# A nanobody interface with a Hyphobacterium STAS/SEC14 domain-containing protein

## The starting design and its pose

The starting design was a nanobody modelled against a STAS/SEC14 domain-containing protein from Hyphobacterium. All structures and effects on binding described here were computational predictions, with no experimental measurements behind them.

Target sequence: MASGANVTFRVDKSIIDLPGIFQACLLGSNDYRVSIENAQTLVRRFSTAPLNGVILDYSGCTLGHTMQQYNDIAATFGDGLPDGLPFAYVFNEKQVAHVLFMTRLLTGKSLQARAFPSMEEAHAWIIPAAGLYRENREQAA

Starting nanobody: QVQLVESGGGLVQAGGSLRLSCAASGFSFSSKAVYWYRQAPGKEREWVAAIHSSGSRKEYADSVKGRFTISRDNAKNTVYLQMNSLKPEDTAVYYCYVNRLRSYWGQGTQVTVSA

Modelled complex:
């Protein structure tokens, strides 16, 4: 149960309609429990409709999880999301080591994970990647 | 060829128990979380439970907490849902679900709980 009304953390969510990309901007203090709950919610969203990519913009929040906590978050995404799904992190300069560690973990879990210093660069990569992913998914059906 | 097969459904009186199984062929569950969903007549499919690849992390919908237990046996490539203290409201077709190269659903197994 989230008590986010009194917490400085929030998530601004949207869908990029073509080719179906989930985008979230995470703001404020992002603690471990909230990160796990958000990851579980995202994974379950795929059961109602297929999405072809995920963008998580962490540049407006703090990243301070332990290595085990990052492993747990990455396992939640990797265990639950489809293989090969394009997955982009957006980060600020203080987060480079954290997001590189996460993209390695996600890649080891068969996601197509990359990190970008801006949303503009993430869009430039993920829109074509998600389009190709969608085509491959439809052909495999 | 990936296939998920649910079994163990049936008719049971309220208060009774059933154990559902979901067996996979064509791939291993060992790297993926497995989910149980259910769909009652005229209602949308709803999430029931999830078990992570490690087997130690489990999640349940509020409506089944304390009554249902999810487990996995990686050697048998099978996930189980133990359903205790069953209520008529648990009547539904139960599906297992996994994401691999794509999303896979089993064909479902009917659970009917009579008053």
């Amino acid at each position: 149960m989230a008590s986010g009304a009194n917490v400085t953390f929030r998530v601004d969510k949207s869908i990029i309609d073509l080719p179906g990309i989930f985008q979230a901007c995470l703001l404020g203090s992002n603690d471990y429990r909230v990160s796990i709950e958000n990851a579980q919610t995202l994974v379950r969203r795929f059961s109602t409709a297929p999405l072809n990519g995920v963008i998580l913009d962490y540049s407006g929040c703090t990243l301070g999880h332990t290595m085990q906590q990052y492993n747990d978050i990455a396992a939640t995404f990797g265990d639950g999301l489809p293989d090969g799904l394009p997955f982009a992190y957006v980060f600020n300069e203080k987060q480079v080591a954290h997001v590189l560690f996460m993209t390695r973990l996600l890649t080891g879990k068969s996601l197509q994970a990359r990190a970008f210093p801006s949303m503009e660069e993430a869009h430039a990569w993920i829109i074509p990647a998600a389009g190709l992913y969608r085509e491959n998914r439809e052909q495999a059906a | 060829q990936v296939q998920l097969v649910e079994s163990g459904g049936g008719l049971v009186q309220a208060g009774g128990s059933l154990r559902l199984s979901c067996a996979a062929s064509g791939f291993s569950f060992s790297s993926k979380a497995v989910y149980w969903y259910r769909q009652a007549p005229g209602k949308e499919r709803e999430w029931v439970a999830a078990i992570h690849s490690s087997g130690s992390r489990k999640e349940y919908a509020d409506s089944v907490k304390g009554r249902f237990t999810i487990s996995r046996d990686n050697a048998k490539n099978t996930v189980y849902l133990q359903m205790n203290s069953l209520k008529p409201e648990d009547t539904a077709v139960y599906y297992c679900y996994v994401n691999r190269l794509r999303s896979y659903w089993g064909q479902g197994t009917q659970v009917t709980v009579s008053a």

Residues were numbered sequentially along each chain, without an antibody numbering scheme.

The nanobody lay across two target helices. On one, its Tyr35 touched Val43, Trp47 touched Arg44 and Glu59 hydrogen-bonded to Gln40, while Tyr37, Tyr97 and Trp105 gathered around target Ser47. On the other, CDR2 met target Thr76, and nanobody Ala33 and Ser53 hydrogen-bonded to Asp79. In the target loop that followed, Asp83 formed salt bridges with nanobody Lys32 and Arg100.

Each design added mutations to the running best, initially the starting design, and was compared with it. Mutated residues were always the nanobody's, and the partners named for them were the target's.

## CDR contacts with the two helices and the C-terminus

Design 1 had arginine in place of Ser31, glycine in place of Arg102 and tryptophan in place of Ser103. The serines had grazed target Asp79 and Phe46, respectively, and Arg102 had rested on Ala141. Predicted binding was much worse, and no reliable pose emerged. Bulky replacements for two small residues may have crowded the interface, while glycine may have loosened CDR3.

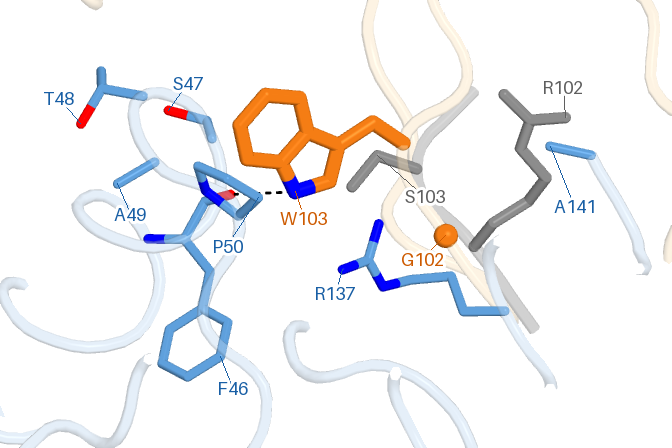
Tryptophan in place of Ser103 and glycine in place of Arg102 near target Phe46, Ser47 and Ala141, with old side chains gray, new ones orange and target residues blue. These views use one predicted model apiece and draw its polar contacts as dashes; a bond that most other predictions lack is treated as absent in the text.

Design 2 put aspartate in place of Tyr35, isoleucine in place of Arg57 and tyrosine in place of Asn99. Tyr35 had touched target Val43, Arg57 had hydrogen-bonded to Thr76, and Asn99 had bonded to the Gly80 backbone while lying against Leu81 and Pro82. The combination was computed to be highly unfavorable, leaving the complex uncertain. A charge beside valine and a large ring at the asparagine's close backbone contact were both plausible causes.

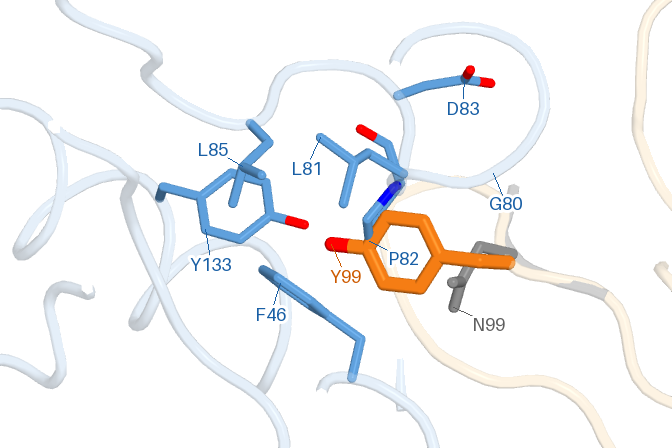
Tyrosine in place of Asn99, overlaid on the earlier pose near target Gly80, Leu81 and Pro82.

Design 3 introduced tyrosine in place of His52, which had touched target Thr76, and histidine in place of Arg102, which had touched Ala141. It was predicted to bind better and became the running best. Tyr52 spread across Ala75, Thr76 and Asp79, His102 reached Arg137 as well as Ala141, and nanobody Arg57 gained contact with Asp72. Broader coverage of the helix and less positive charge near Arg137 could each have helped.

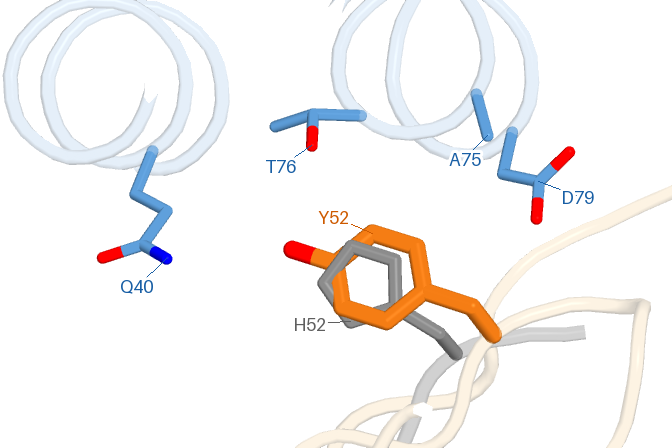
Tyrosine in place of His52 beside target Ala75, Thr76 and Asp79.

## Around target Asp79 and Asp83

Design 4 carried glycine in place of Lys32, methionine in place of Tyr52 and glutamate in place of Arg57. Lys32 had paired with target Asp83 and bonded to the Gly78 and Leu81 backbone. Tyr52 had covered Ala75, Thr76 and Asp79, and Arg57 had bonded to Asp72 and Thr76. The modelled interaction became much weaker, with no dependable placement. Removing the lysine's bonds and bringing an acid toward Asp72 probably suited this acidic surface poorly.

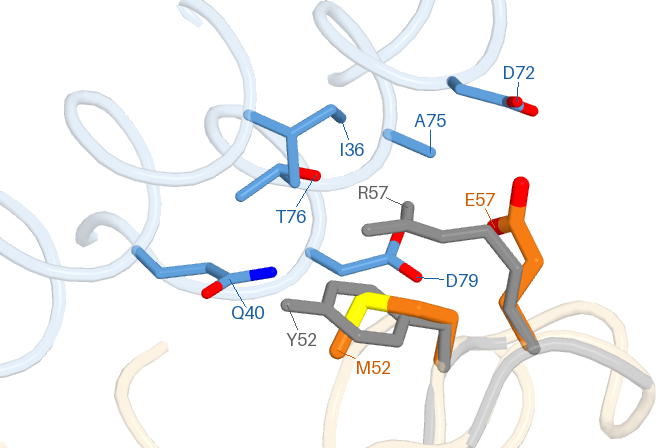
Methionine in place of Tyr52 and glutamate in place of Arg57, overlaid on the earlier pose near target Asp72, Thr76 and Asp79.

Design 5 combined arginine in place of Tyr35, threonine in place of Tyr52 and tyrosine in place of Asn99. The original residues had contacted target Val43 and Gly80, the Ala75–Asp79 patch, and Gly80 and Pro82, respectively. It was predicted to bind far worse and could not be placed with confidence. As in design 2, a charge at position 35 accompanied a ring at 99, so their effects remained inseparable.

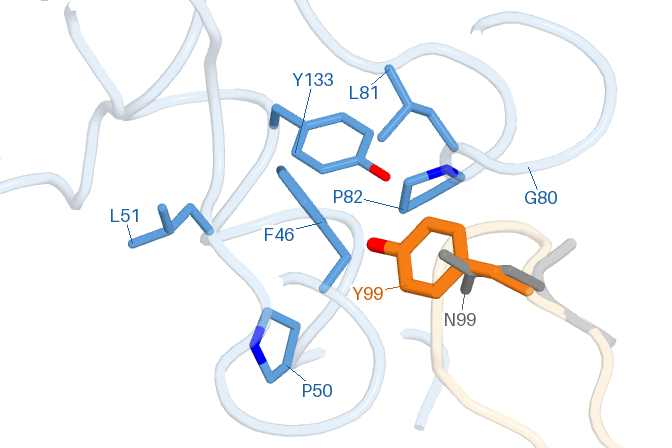
Tyrosine in place of Asn99, overlaid on the earlier pose near target Phe46, Gly80 and Pro82.

Design 6 had histidine in place of Tyr52, tyrosine in place of Leu101 and valine in place of His102. Tyr52 had covered the Ala75–Asp79 patch, Leu101 had skimmed the target around Pro82 and Arg137, and His102 had touched Arg137 and Ala141. The modelled interaction weakened. Tyr101 settled against Asn136, Arg137 and Ala140, but His52 retained only Thr76 and Val102 made only glancing contact. Those losses apparently outweighed what the new ring supplied.

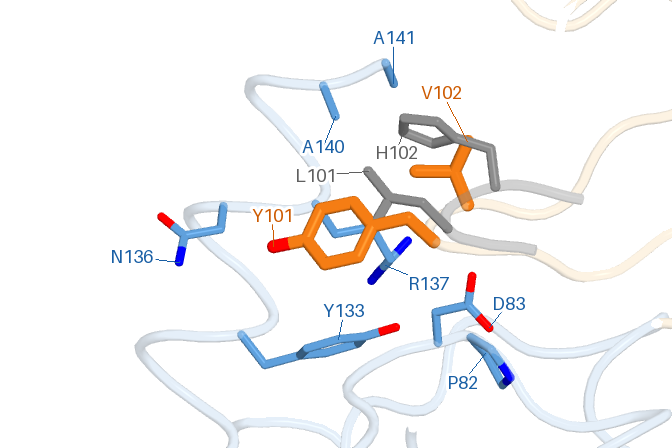
Tyrosine in place of Leu101 and valine in place of His102 near target Asn136, Arg137, Ala140 and Ala141.

Design 7 placed two charges in CDR2: glutamate in place of Tyr52 and lysine in place of Ser53. The tyrosine had lain against target Asp79 and its neighbors, and the serine had bonded to Asp79 through both backbone and side chain. This pair was computed to be very unfavorable, and the pose was unresolved. Glutamate may have repelled Asp79, while lysine, despite its complementary charge, may have been too long to reproduce the serine's bond.

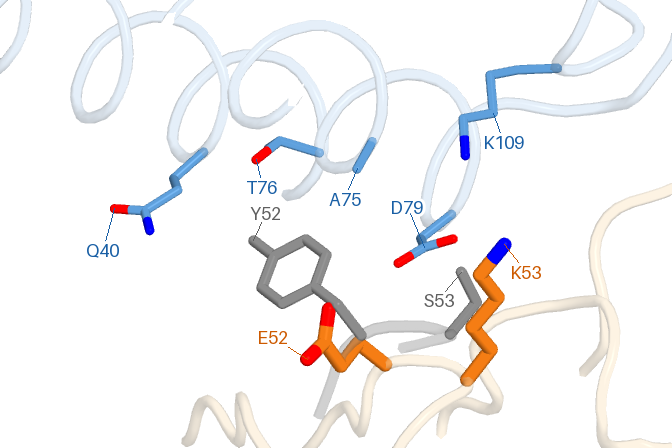
Glutamate in place of Tyr52 and lysine in place of Ser53 near target Thr76, Asp79 and Lys109.

Design 8 used leucine in place of Lys32 and tyrosine in place of Arg100, both of which had formed salt bridges with target Asp83. Predicted binding fell sharply, with no convincing complex. The aspartate had been deprived of both positive partners at once, and leucine could not supply the lysine's hydrogen bonds to the target backbone, either of which might explain the result.

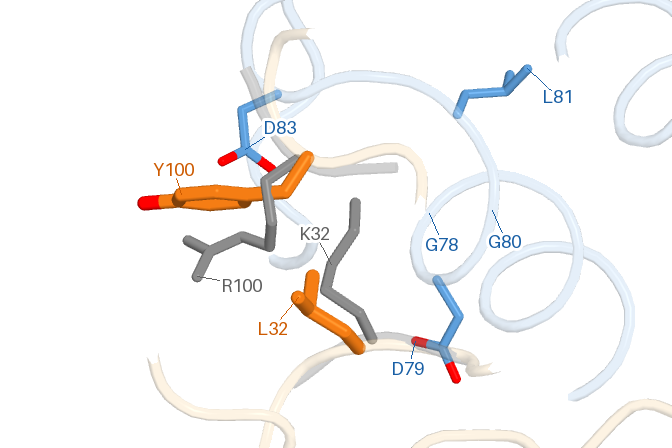
Leucine in place of Lys32 and tyrosine in place of Arg100, overlaid on the earlier pose near target Gly78, Leu81 and Asp83.

## Spanning the site from target Ser47 to Asp83

Design 9 contained valine in place of Tyr35, isoleucine in place of Tyr97 and phenylalanine in place of Arg100. Their predecessors had met target Val43 and Gly80, Ser47, and Asp83, respectively. The design was predicted to bind much worse, and its position was uncertain. The short, branched side chains at 35 and 97 may have failed to reach the helix that the tyrosines had touched.

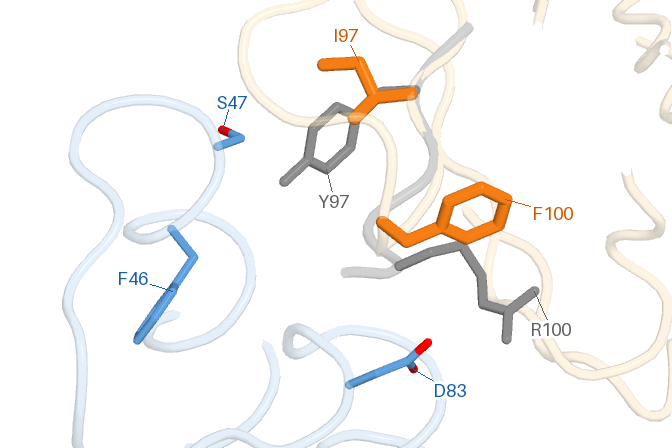
Phenylalanine in place of Arg100 and isoleucine in place of Tyr97, overlaid on the earlier pose near target Phe46, Ser47 and Asp83.

Design 10 had histidine in place of Tyr52, glutamate in place of Arg100 and arginine in place of His102. The outgoing residues had contacted the target's Ala75–Asp79 patch, Asp83, and Arg137 and Ala141, respectively. The modelled interaction was far weaker and lacked a credible pose. Because two mutations were reversions, only Glu100 distinguished this sequence from the starting design, which did have a defined pose. That implicated the glutamate, probably through repulsion from Asp83.

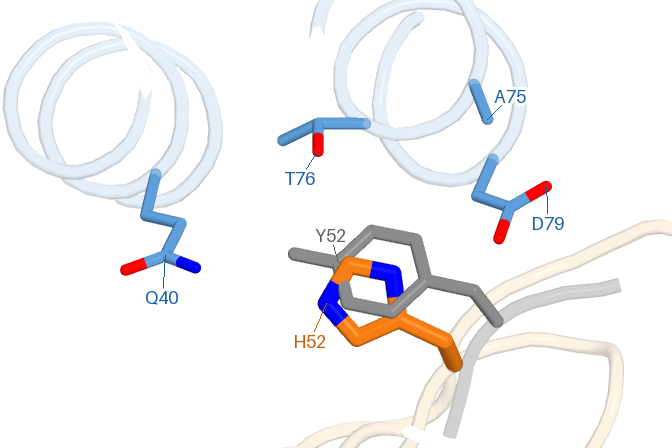
Histidine in place of Tyr52 near target Ala75, Thr76 and Asp79.

Design 11 brought glycine in place of Ser53, glycine in place of Arg57 and aspartate in place of Tyr97. Ser53 had bonded to target Asp79, Arg57 had bonded to Asp72 and Thr76, and Tyr97 had rested on Ser47. The set was computed to be strongly unfavorable, with no trustworthy arrangement. Trimming side chains that faced both helices probably left too little contact, and the glycines may have made CDR2 more flexible.

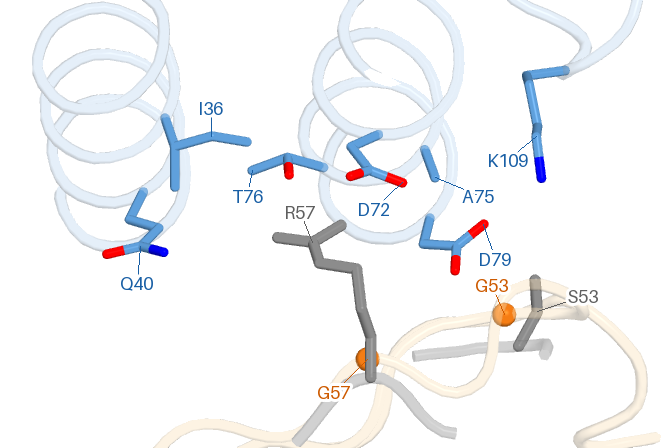
Glycine in place of Arg57 and of Ser53, overlaid on the earlier pose near target Asp72, Thr76 and Asp79.

Design 12 featured glutamate in place of Lys32, arginine in place of Tyr35 and tyrosine in place of Ser53. These positions had supplied a salt bridge to target Asp83, contact with Val43 and Gly80, and hydrogen bonds to Asp79. Binding was predicted to be much worse, and no firm pose was found. Charge reversal beside Asp83 was a likely liability, although Arg35 near target Arg44 or crowding by Tyr53 could also have contributed.

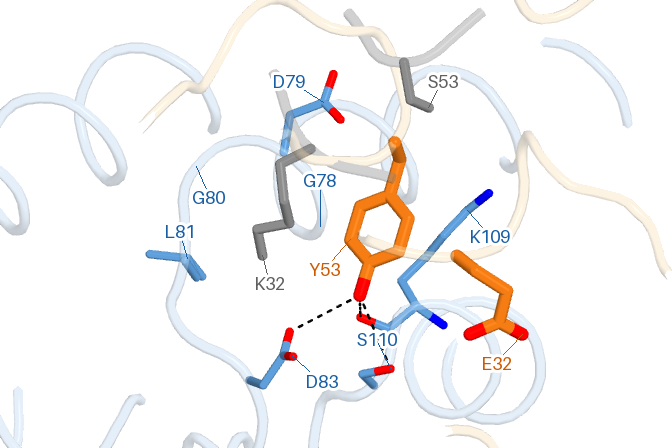
Tyrosine in place of Ser53 and glutamate in place of Lys32 near target Asp79, Leu81 and Asp83.

Design 13 had threonine in place of Ser31, methionine in place of Arg57 and leucine in place of Arg100. Ser31 had grazed target Asp79, Arg57 had bonded to Asp72 and Thr76, and Arg100 had paired with Asp83. The modelled interaction grew stronger, making this the running best. Met57 lay against Ala75, while Thr31 brushed Gly78 and Asp79, and Leu100 brushed Pro82.

Elsewhere, nanobody Glu59 traded its hydrogen bond to target Gln40 for a salt bridge with Arg44, Tyr97 bonded to the Ser47 backbone, and Asn99 reached Phe46. Nanobody Lys32 and Tyr52 lost some packing. The gain may have reflected this resettling, and no single mutation could be credited. Both arginines proved dispensable in this combination, with Lys32 still paired to Asp83.

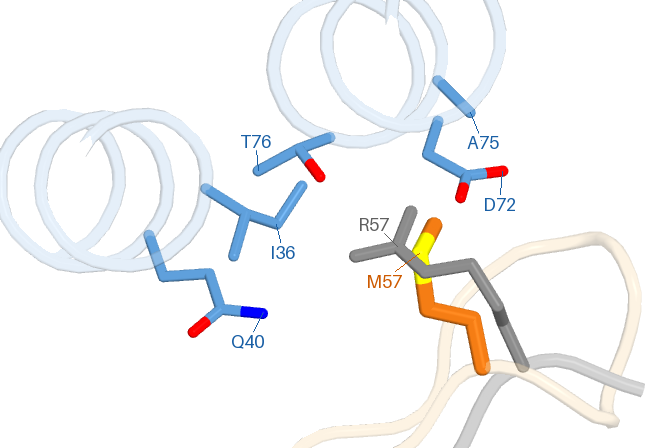
Methionine in place of Arg57 near target Asp72, Ala75 and Thr76.

## The Gln40–Ser47 helix and adjoining contacts

Design 14 carried glutamate in place of Tyr97, which had packed against target Ser47 and bonded to its backbone, and isoleucine in place of Ser103, which had bonded to the Phe46 backbone. It was predicted to bind far worse. Both new residues touched Ser47 and Ile103 reached Pro50, but the two hydrogen bonds disappeared. Nanobody Met57, Asn99 and Trp105 also lost contacts, suggesting that the tyrosine ring had helped seat the wider interface.

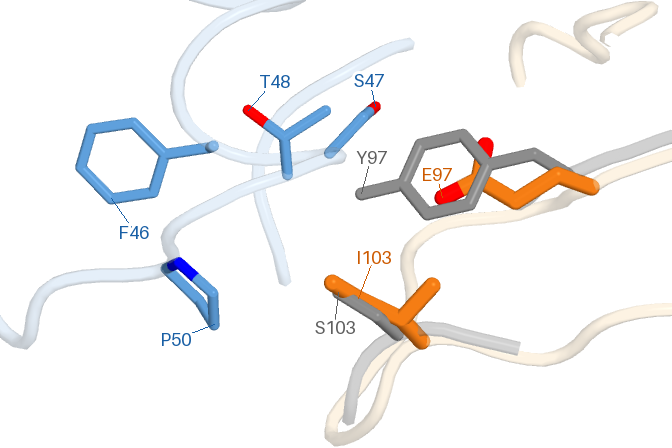
Isoleucine in place of Ser103 and glutamate in place of Tyr97 near target Phe46, Ser47 and Pro50.

Design 15 combined methionine in place of Tyr35, leucine in place of Tyr52 and glutamine in place of Ser103. By then Tyr35 only skimmed target Val43, Arg44 and Gly80, Tyr52 touched Thr76 and Asp79, and Ser103 bonded to the Phe46 backbone. The mutations were computed to be favorable together and were carried forward as the running best.

Met35 lay against Arg44, Leu52 covered Ala75, Thr76 and Asp79, and Gln103 exchanged the backbone bond for contact with Pro50. Nanobody Tyr37 regained packing against Ser47, while Met57 left Ala75. Aliphatic side chains may have fitted the helices more closely than the rings had, though their separate contributions were unknown.

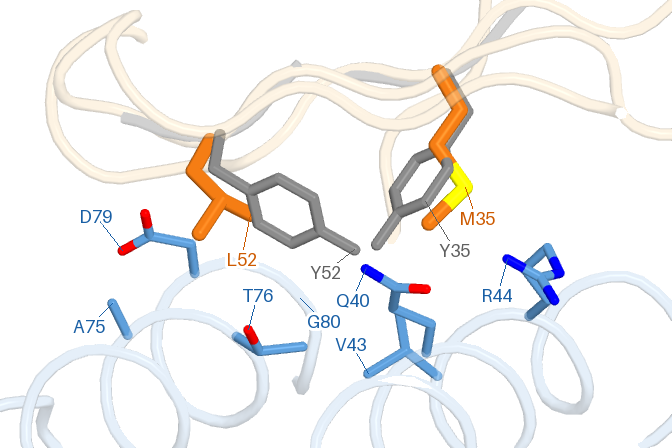
Leucine in place of Tyr52 and methionine in place of Tyr35 near target Arg44, Ala75, Thr76 and Asp79.

Design 16 put arginine in place of Lys32, asparagine in place of Glu59 and aspartate in place of Asn99. Lys32 had engaged target Leu81 and Asp83, Glu59 had engaged Gln40 and Arg44, and Asn99 had bonded to Gly80 between Phe46 and Pro82. The modelled interaction became much weaker, without a dependable pose. Although chemically modest, these mutations removed the acid facing Arg44 and an amide able to donate a hydrogen bond to Gly80, two plausible costs.

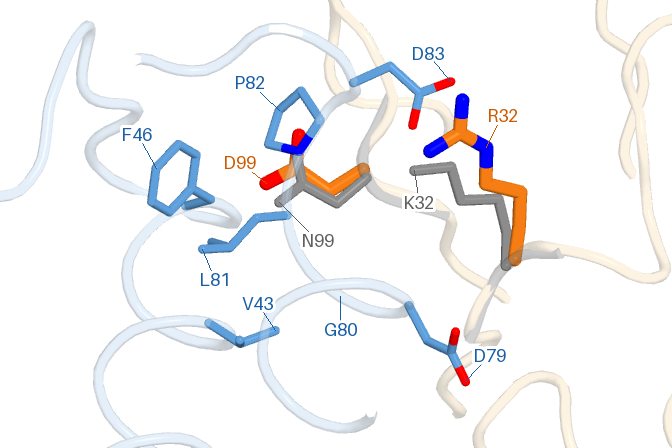
Aspartate in place of Asn99 and arginine in place of Lys32, overlaid on the earlier pose near target Gly80, Leu81 and Asp83.

## Along the Gly80–Asp83 segment

Design 17 introduced tyrosine in place of Lys32, phenylalanine in place of Leu52 and tyrosine in place of Leu101. The old residues had met target Leu81 and Asp83, the Ala75–Asp79 patch, and Tyr133 and Arg137, respectively. Predicted binding was far worse, and the complex was poorly defined. Rings had been accommodated at 52 and 101 before, so losing the remaining salt bridge to Asp83 was the likeliest cause.

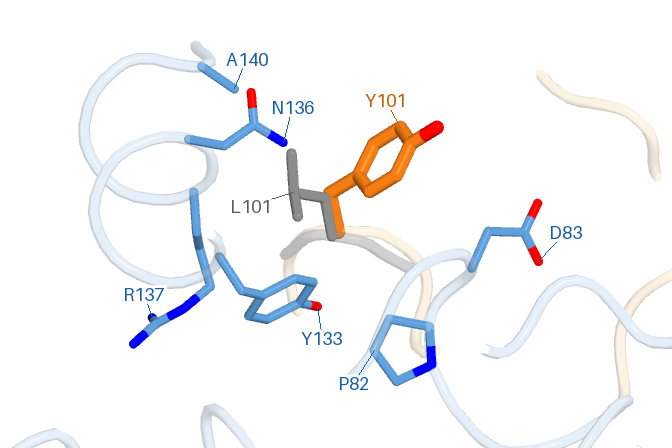
Tyrosine in place of Leu101, overlaid on the earlier pose near target Tyr133, Asn136 and Arg137.

Design 18 had aspartate in place of Asn99, which had bonded to the target Gly80 backbone and touched Phe46 and Pro82, and arginine in place of Tyr104, which had made no consistent target contact. The pair was computed to be highly unfavorable, yielding no reliable pose. Aspartate probably brought an unsatisfied charge against the backbone carbonyl, although an indirect effect of Arg104 could not be excluded.

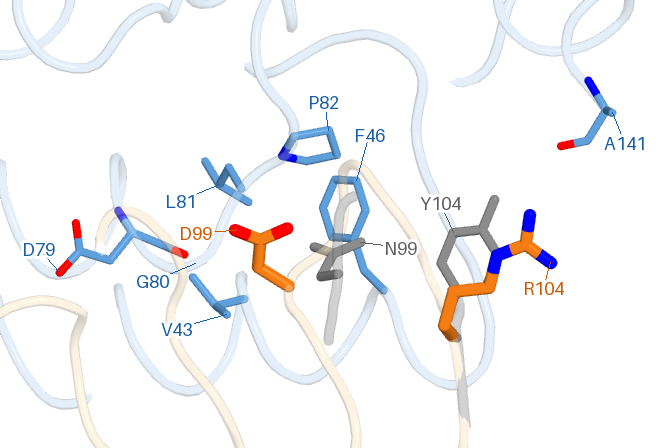
Aspartate in place of Asn99 and arginine in place of Tyr104, overlaid on the earlier pose near target Phe46, Gly80 and Pro82.

## The interface as a whole

Design 15 was the best overall, with a confidently modelled interface and much better predicted binding than the start. It retained Thr31, Met35, Leu52, Met57, Leu100, His102 and Gln103 from designs 3, 13 and 15.

Best nanobody: QVQLVESGGGLVQAGGSLRLSCAASGFSFSTKAVMWYRQAPGKEREWVAAILSSGSMKEYADSVKGRFTISRDNAKNTVYLQMNSLKPEDTAVYYCYVNLLHQYWGQGTQVTVSA

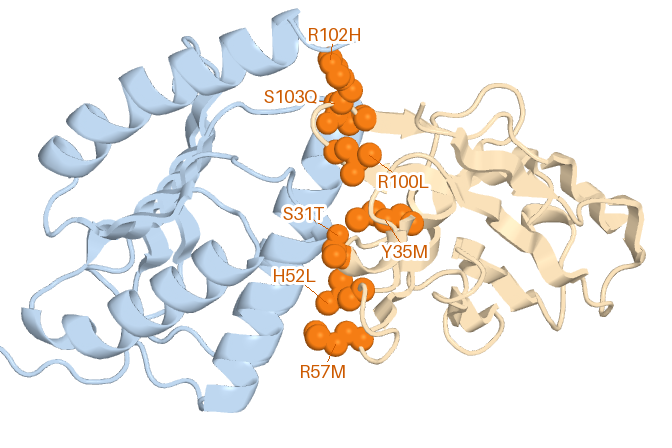
The whole final complex, with the target pale blue, the nanobody pale orange and side chains differing from the start shown as orange spheres.

The predictions favored a conserved set of polar contacts: nanobody Lys32 to target Asp83 and Leu81, the Ala33 backbone and small Ser53 to Asp79, the Asn99 amide to Gly80, and acidic Glu59 to Gln40 and Arg44. They also favored aromatic Tyr37, Tyr97 and Trp105 around target Ser47. Every design that altered position 32, 53, 59, 97 or 99 was predicted to bind far worse, though always with other mutations present.

Around these contacts, the predictions favored uncharged side chains with enough reach to pack: nanobody Met35 against target Arg44, Leu52 across Ala75, Thr76 and Asp79, Met57 against Asp72, Gln103 against Pro50, and Leu101 and His102 near Arg137. They disfavored combinations that placed acids facing target Asp72, Asp79, Gly80 or Asp83, put a charge at nanobody position 35, added bulk at 53 or 99, or left Asp83 without a positive partner.